Student: The target is a SpoIIAA-like protein from Kordiimonas, with this sequence: MAIDLTWMDDCVEVHVDGDFPNQMVAMNKAITGDPRHKKISRMLINALDADHFYADDHLVGTMAEMDVMAYDGAPRMRLAVVTDNPKMAGIVQTYAAHYESLKPGAVVSKVFDNLAEARVWLRT

The starting nanobody is: QVQLQESGGGLVQAGGSLRLSCAASGSITDDNIVGWYRQAPGKQREFVAISVNDTSLYAGSVKGRFTISRDNAKNTVYLQMNSLEPEDTAVYYCNVTKDSKSYWGQGTQVTVSA

Modelled complex:
Amino acid sequence: MAIDLTWMDDCVEVHVDGDFPNQMVAMNKAITGDPRHKKISRMLINALDADHFYADDHLVGTMAEMDVMAYDGAPRMRLAVVTDNPKMAGIVQTYAAHYESLKPGAVVSKVFDNLAEARVWLRT
Amino acid sequence: QVQLQESGGGLVQAGGSLRLSCAASGSITDDNIVGWYRQAPGKQREFVAISVNDTSLYAGSVKGRFTISRDNAKNTVYLQMNSLEPEDTAVYYCNVTKDSKSYWGQGTQVTVSA
Repeated sequence: MAIDLTWMDDCVEVHVDGDFPNQMVAMNKAITGDPRHKKISRMLINALDADHFYADDHLVGTMAEMDVMAYDGAPRMRLAVVTDNPKMAGIVQTYAAHYESLKPGAVVSKVFDNLAEARVWLRT
Repeated sequence: QVQLQESGGGLVQAGGSLRLSCAASGSITDDNIVGWYRQAPGKQREFVAISVNDTSLYAGSVKGRFTISRDNAKNTVYLQMNSLEPEDTAVYYCNVTKDSKSYWGQGTQVTVSA
């Protein structure tokens, strides 16, 4: 169960596996602890191998609040999340709604069930 | 490999307090993610608390009543549970993420009577 980060010019790709609440916090820490996070406008989260979606709305909302602060000054973000699990899709929807309420227009997000479509979407 | 052993569970009346401990067999540093989860009979396991560095995050149902802490010198994670309610009755599991690997304890029973 590991977080793998791949940094490219304006994009970071993240592969998460294992227990999702821990992996969400680990992913956030790894990305926002790197100064490159202020330069990206595209993010791909591969969650196909993630499991145990025990997060509640409070945790998800808190993470959105923290990210609004951490990405202050960064470009507008396109966020693609790849999952075949409805619980993960619901987490993304909750996150996006919280983020939009705090900083309208800062993030556009979409959920996919395969990597190829997500990568195509991120380049548009 | 990290092995985790929870302790401190038991029977307590509503309004009471308990402190759970989780002893780790290996070293824990501030950037390791530590957490507590719980599972009530017939329910899915649910998030309770996570700590990493100087950040602590809580489930909405326990915020203000529960406090996660750790003592890295003792390789121990704690959960202070105050103002306990019958709805807090569950098996509580310690969790540690270290070196991109997640480790779980065997759980300790907490029972809160009316």

Nothing here is measured in a lab: the structures and the effect of each mutation all come from prediction.

Numbering the nanobody sequentially, what does T97L in CDR3 do?

Tutor: Thr97 hydrogen-bonds to target Asn22. The mutation is predicted to weaken binding, and no reliable pose emerges. Leucine has no hydroxyl, so it probably leaves that amide short of a partner.

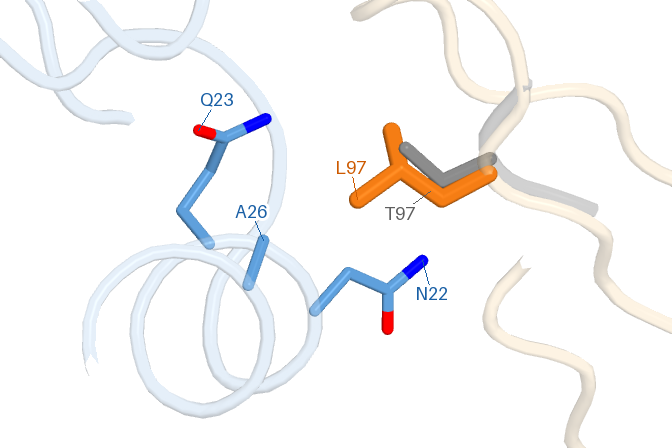
T97L near target Asn22, Gln23 and Ala26, with the old side chain gray, the new one orange and the target blue. Dashes in these pictures mark polar contacts in a single prediction; a bond that most other predictions lack is treated as absent in the text.

Student: What about I50F in CDR2?

Tutor: Ile50 rests against target Pro21 and Val25. Predicted binding is reduced, with no convincing placement of the nanobody. An aromatic ring may be too bulky here.

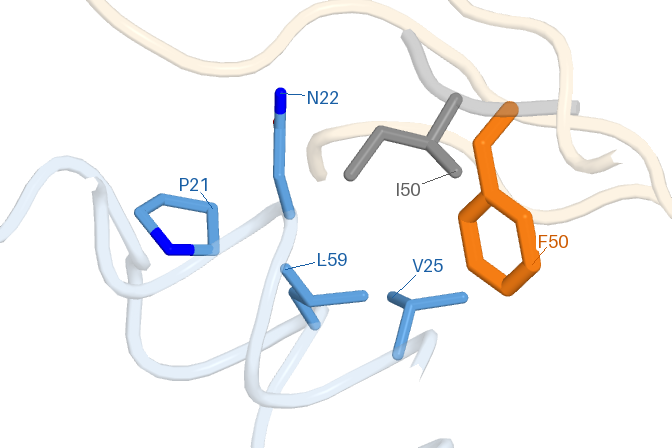
I50F beside target Pro21, Asn22, Val25 and Leu59.

Student: And T55F with S100W?

Tutor: Thr55 in CDR2 grazes target Met66, and Ser100 in CDR3 lies against target Ala2. The pair is predicted to be deleterious. The pose becomes uncertain, and neither large ring can be singled out.

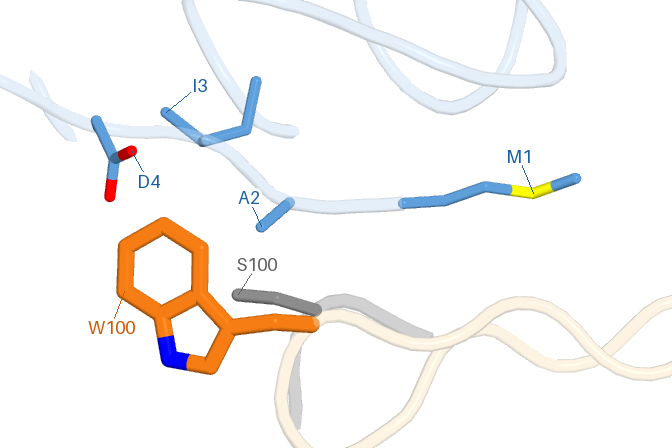
S100W overlaid on the baseline pose, near target Ala2 and Ile3.

Student: Suppose S100W comes with D99N instead.

Tutor: Asp99, next to Ser100, has no lasting target contact. Predicted binding is essentially unchanged, so the starting design remains the baseline. Trp100 packs against target Ile3, Ala26, Met27 and Ala30, and its backbone hydrogen-bonds to Gln23, while Asn99 stays free. Thr55 settles onto target Met66, but Ile50 leaves target Pro21. Extra contacts evidently need not bring a net gain.

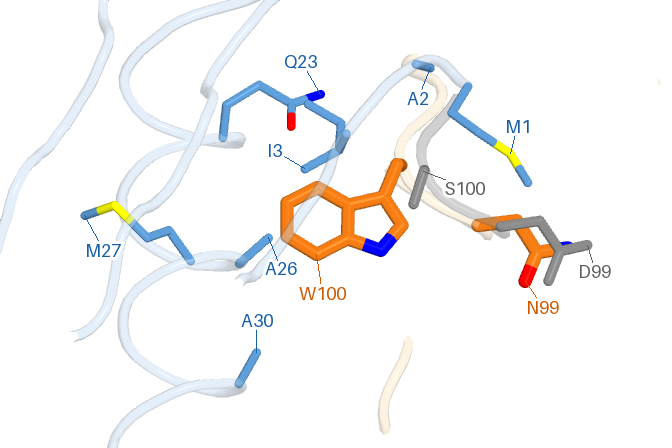
S100W and D99N, with target Ile3, Gln23, Ala26, Met27 and Ala30.

Student: How does S102T in CDR3 fare?

Tutor: Ser102 hydrogen-bonds to target Asp19. Predicted binding is much stronger, and this mutant becomes the baseline. Thr102 only brushes target Asp19 and Asn22, but framework Phe47 gains packing on target Pro21, and Ile50 on target Asn22. Threonine's branching may steady the strand and seat the nanobody better, since its own contacts don't explain the gain.

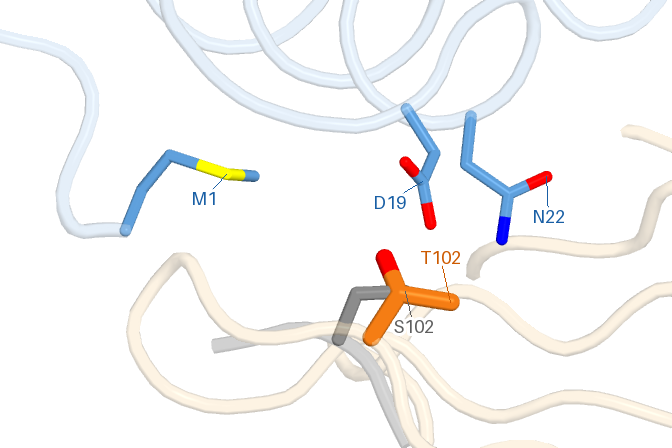
S102T near target Met1, Asp19 and Asn22.

Student: What happens on adding N53D and D99N?

Tutor: Asn53 in CDR2 just reaches target Lys29, and Asp99 now skims target Ala2. The pair is expected to enhance affinity, and both join S102T in the baseline. Asp53 forms a salt bridge with Lys29, while Asn99 holds no contact. Charge pairing is the likely reason, though neither mutation is tested alone.

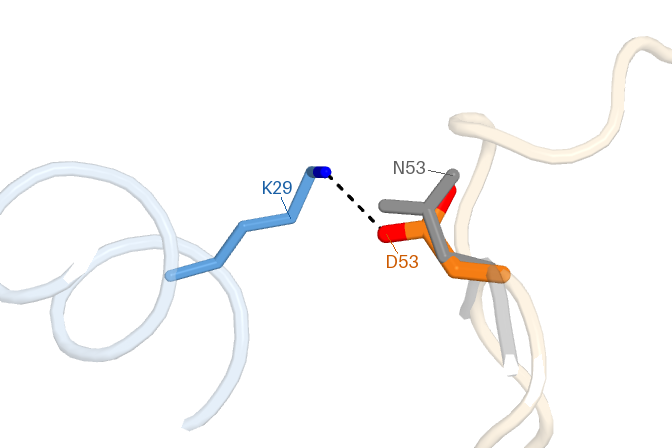
N53D with target Lys29.

Student: What about T102R?

Tutor: Thr102 lightly touches target Asp19, Asn22 and Gln23. Arginine is predicted to weaken binding sharply, and no dependable pose is found. Although it could in principle pair with Asp19, it is probably too long for this spot.

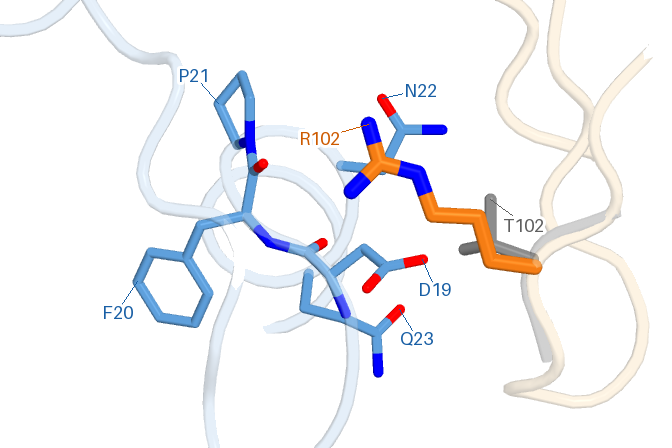
T102R overlaid on the baseline pose, near target Asp19, Asn22 and Gln23.

Student: And D53Y?

Tutor: Asp53 holds the salt bridge to target Lys29. Predicted binding is greatly reduced. Tyr53 finds no stable contact, which supports the idea that the negative charge matters.

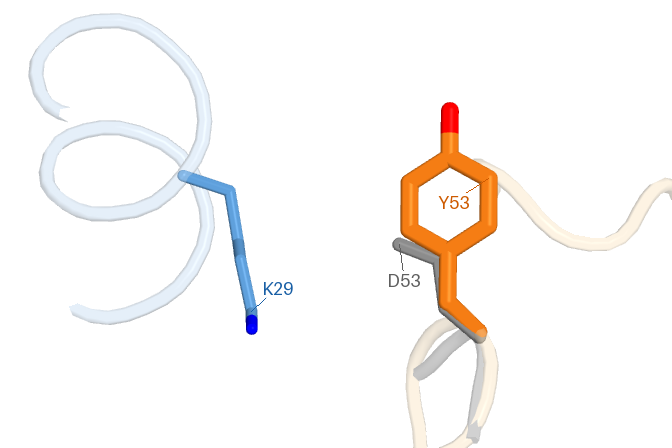
D53Y with target Lys29.

Student: What does I50Y do?

Tutor: Ile50 now packs against target Pro21, Asn22 and Val25. Tyrosine is predicted to be strongly deleterious, leaving the pose unresolved. As with phenylalanine, the ring probably crowds the site.

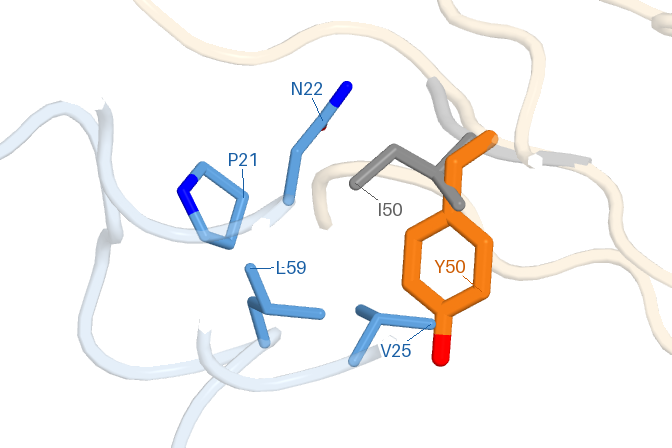
I50Y beside target Pro21, Asn22, Val25 and Leu59.

Student: How about I33P in CDR1?

Tutor: Ile33 covers target Asn22, Val25 and Ala26. Proline is expected to reduce affinity considerably. It touches target Met1 and Asn22 but gives up Val25 and Ala26. Nanobody Val52 moves onto Val25, Asp54 and Thr55 replace Asp53 as partners of target Lys29, and Phe47 loses target Pro21. Proline's short reach and constrained backbone seem to shift the whole fit.

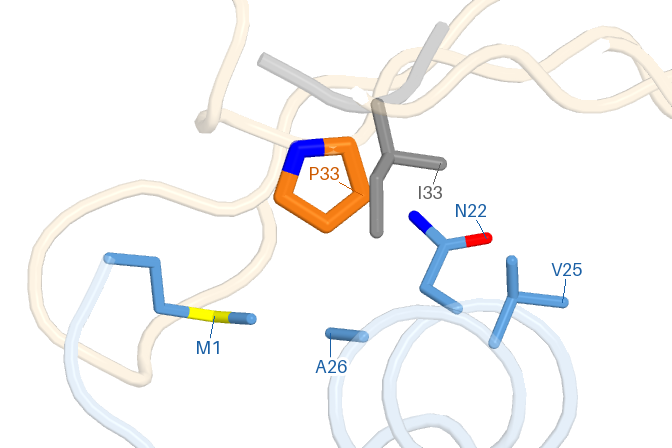
I33P near target Met1, Asn22, Val25 and Ala26.

Student: And I50V?

Tutor: This removes one carbon from the side chain lying on target Pro21, Asn22 and Val25. Predicted binding is far weaker. Val50 makes only faint contact with Asn22 and Val25, and Ile33 also loses Val25. Valine apparently underfills a space that rings overfill.

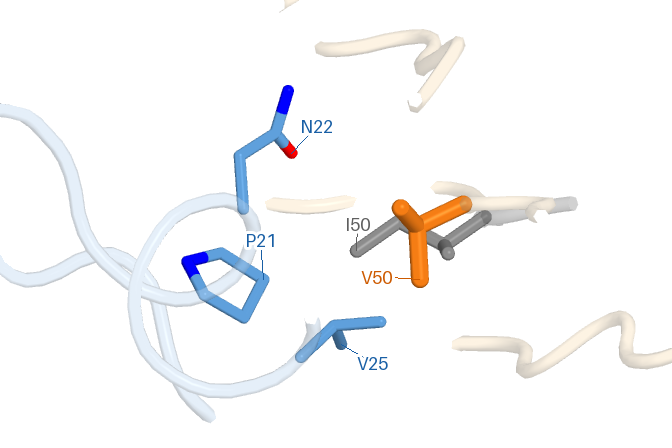
I50V beside target Pro21, Asn22 and Val25.

Student: What about T97Y with N99D?

Tutor: Thr97 hydrogen-bonds to target Asn22, while Asn99 has no regular partner. The combination is predicted to weaken binding greatly. Tyr97 packs on target Asn22 and Ala26 without that bond, Asp99 stays free, and both Ile33 and Ile50 lose Asn22. The ring may disturb the cluster around Asn22, though N99D could contribute.

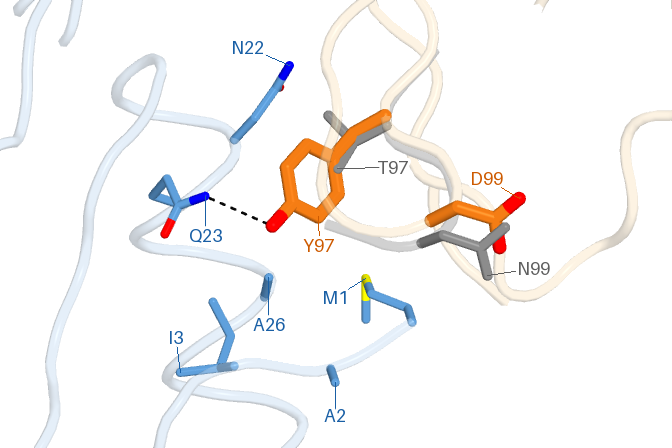
T97Y and N99D, with target Ala2, Asn22, Gln23 and Ala26.

Student: And T97Y with T55F?

Tutor: Here the old residues supply the bond to target Asn22 and a light touch on target Met66. Predicted binding is much reduced. Tyr97 lies against target Asn22 and Gln23, and Phe55 against Met66. Leu57 gains target Thr62, and Thr102 bonds to Asn22. However, Phe47 and Ile50 both leave target Pro21, and Phe47 loses a backbone hydrogen bond with target Tyr54. Peripheral gains seem not to repay central losses, whichever mutation causes them.

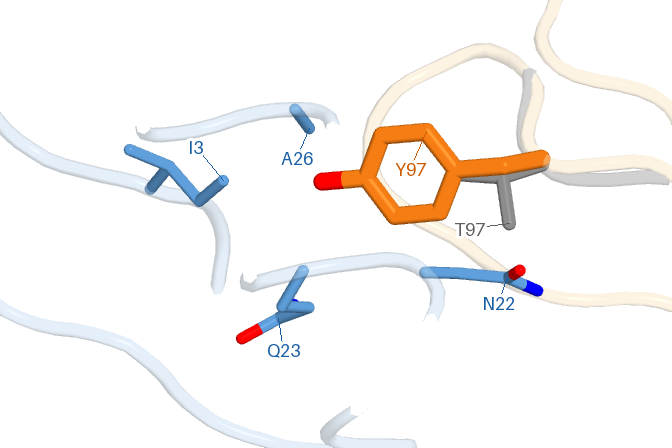
T97Y near target Ile3, Asn22, Gln23 and Ala26.

Student: What does T55V do alone?

Tutor: Thr55 sits at the edge of target Met66. Valine is predicted to be neutral and isn't kept. It makes the same glancing contact, so the hydroxyl seems dispensable.

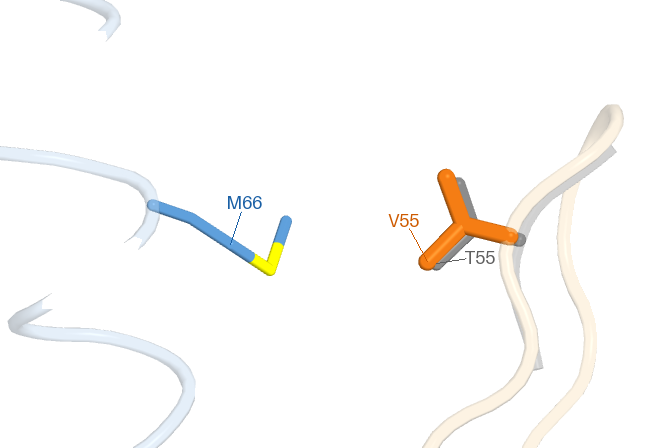
T55V with target Met66.

Student: How about I33M with L57Q?

Tutor: Ile33 lies on target Asn22, Val25 and Ala26, and Leu57 in CDR2 on target Leu59. Together the mutations are expected to reduce affinity substantially, and no trustworthy pose results. Flexible methionine may fit less snugly, and polar glutamine may suit Leu59 poorly, but their effects can't be separated.

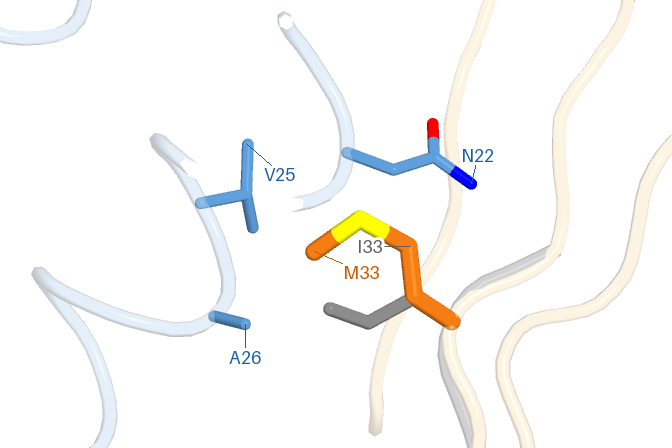
I33M overlaid on the baseline pose, near target Asn22, Val25 and Ala26.

Student: And Y58F in CDR2?

Tutor: Tyr58 only skims target His58 and Leu59. Predicted binding stays about the same, so the baseline stands. Phe58 still brushes His58, suggesting that the hydroxyl adds little.

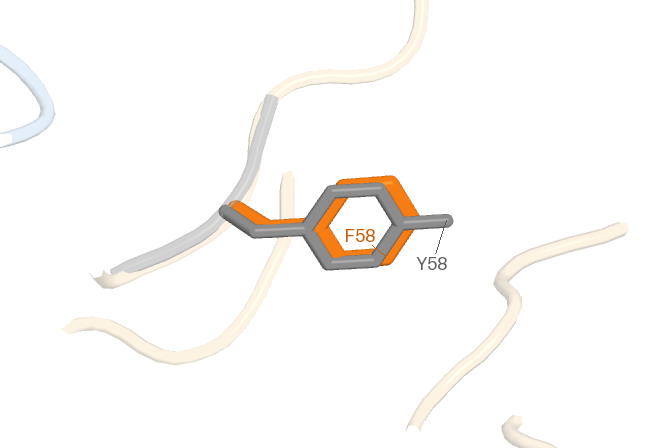
Y58F, with no target residue close enough to draw.

Student: What about I50K with T97L?

Tutor: Ile50 packs on target Pro21, Asn22 and Val25, and Thr97 bonds to Asn22. The pair is predicted to be highly deleterious, with no credible pose. Lysine probably puts a charge on a largely nonpolar patch, while leucine, already unfavorable alone, removes the hydroxyl.

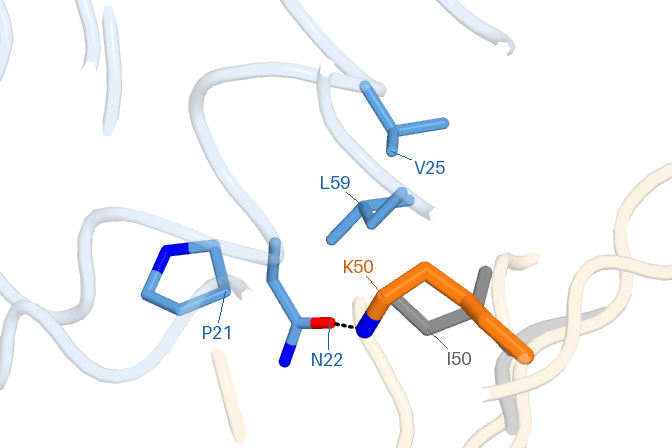
I50K beside target Pro21, Asn22, Val25 and Leu59.

Student: Which design comes out best overall?

Tutor: The one carrying N53D, D99N and S102T, with a confidently modelled interface and far stronger predicted binding than the start: QVQLQESGGGLVQAGGSLRLSCAASGSITDDNIVGWYRQAPGKQREFVAISVDDTSLYAGSVKGRFTISRDNAKNTVYLQMNSLEPEDTAVYYCNVTKNSKTYWGQGTQVTVSA

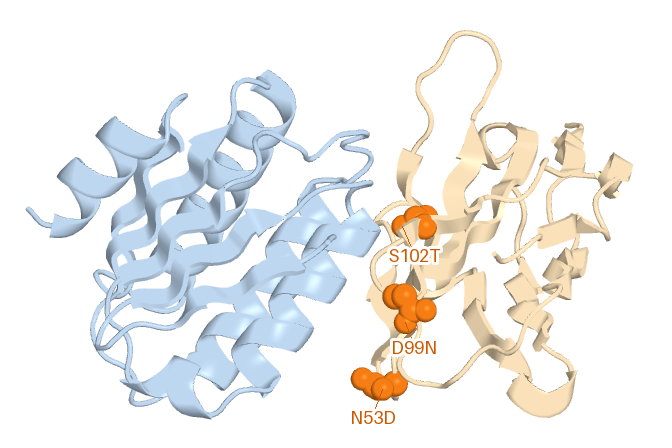
The final complex, with the target pale blue, the nanobody pale orange and the side chains that differ from the start as orange spheres.

Student: So what does this target want from a binder?

Tutor: The predictions favor a close fit around the target helix bearing Pro21, Asn22, Val25 and Ala26. Nanobody Ile33 and Ile50 provide medium-sized, branched hydrophobic packing, while Tyr37, Asn95 and Thr97 hydrogen-bond to Asn22. They also favor threonine at nanobody position 102 and aspartate at 53, opposite target Lys29.

The framework contributes too, although it is never mutated here. Tyr37, Arg45 and Trp104 pack on target Tyr54, Phe47 covers target Pro21 and Leu59, and Trp104 bonds to target Asp19.

On the nanobody's periphery, Val55 and Phe58 appear tolerated. The predictions argue against aromatic or smaller residues at 50, proline at 33, arginine at 102, and giving up the hydroxyl at 97 or the charge at 53 for a bulkier side chain.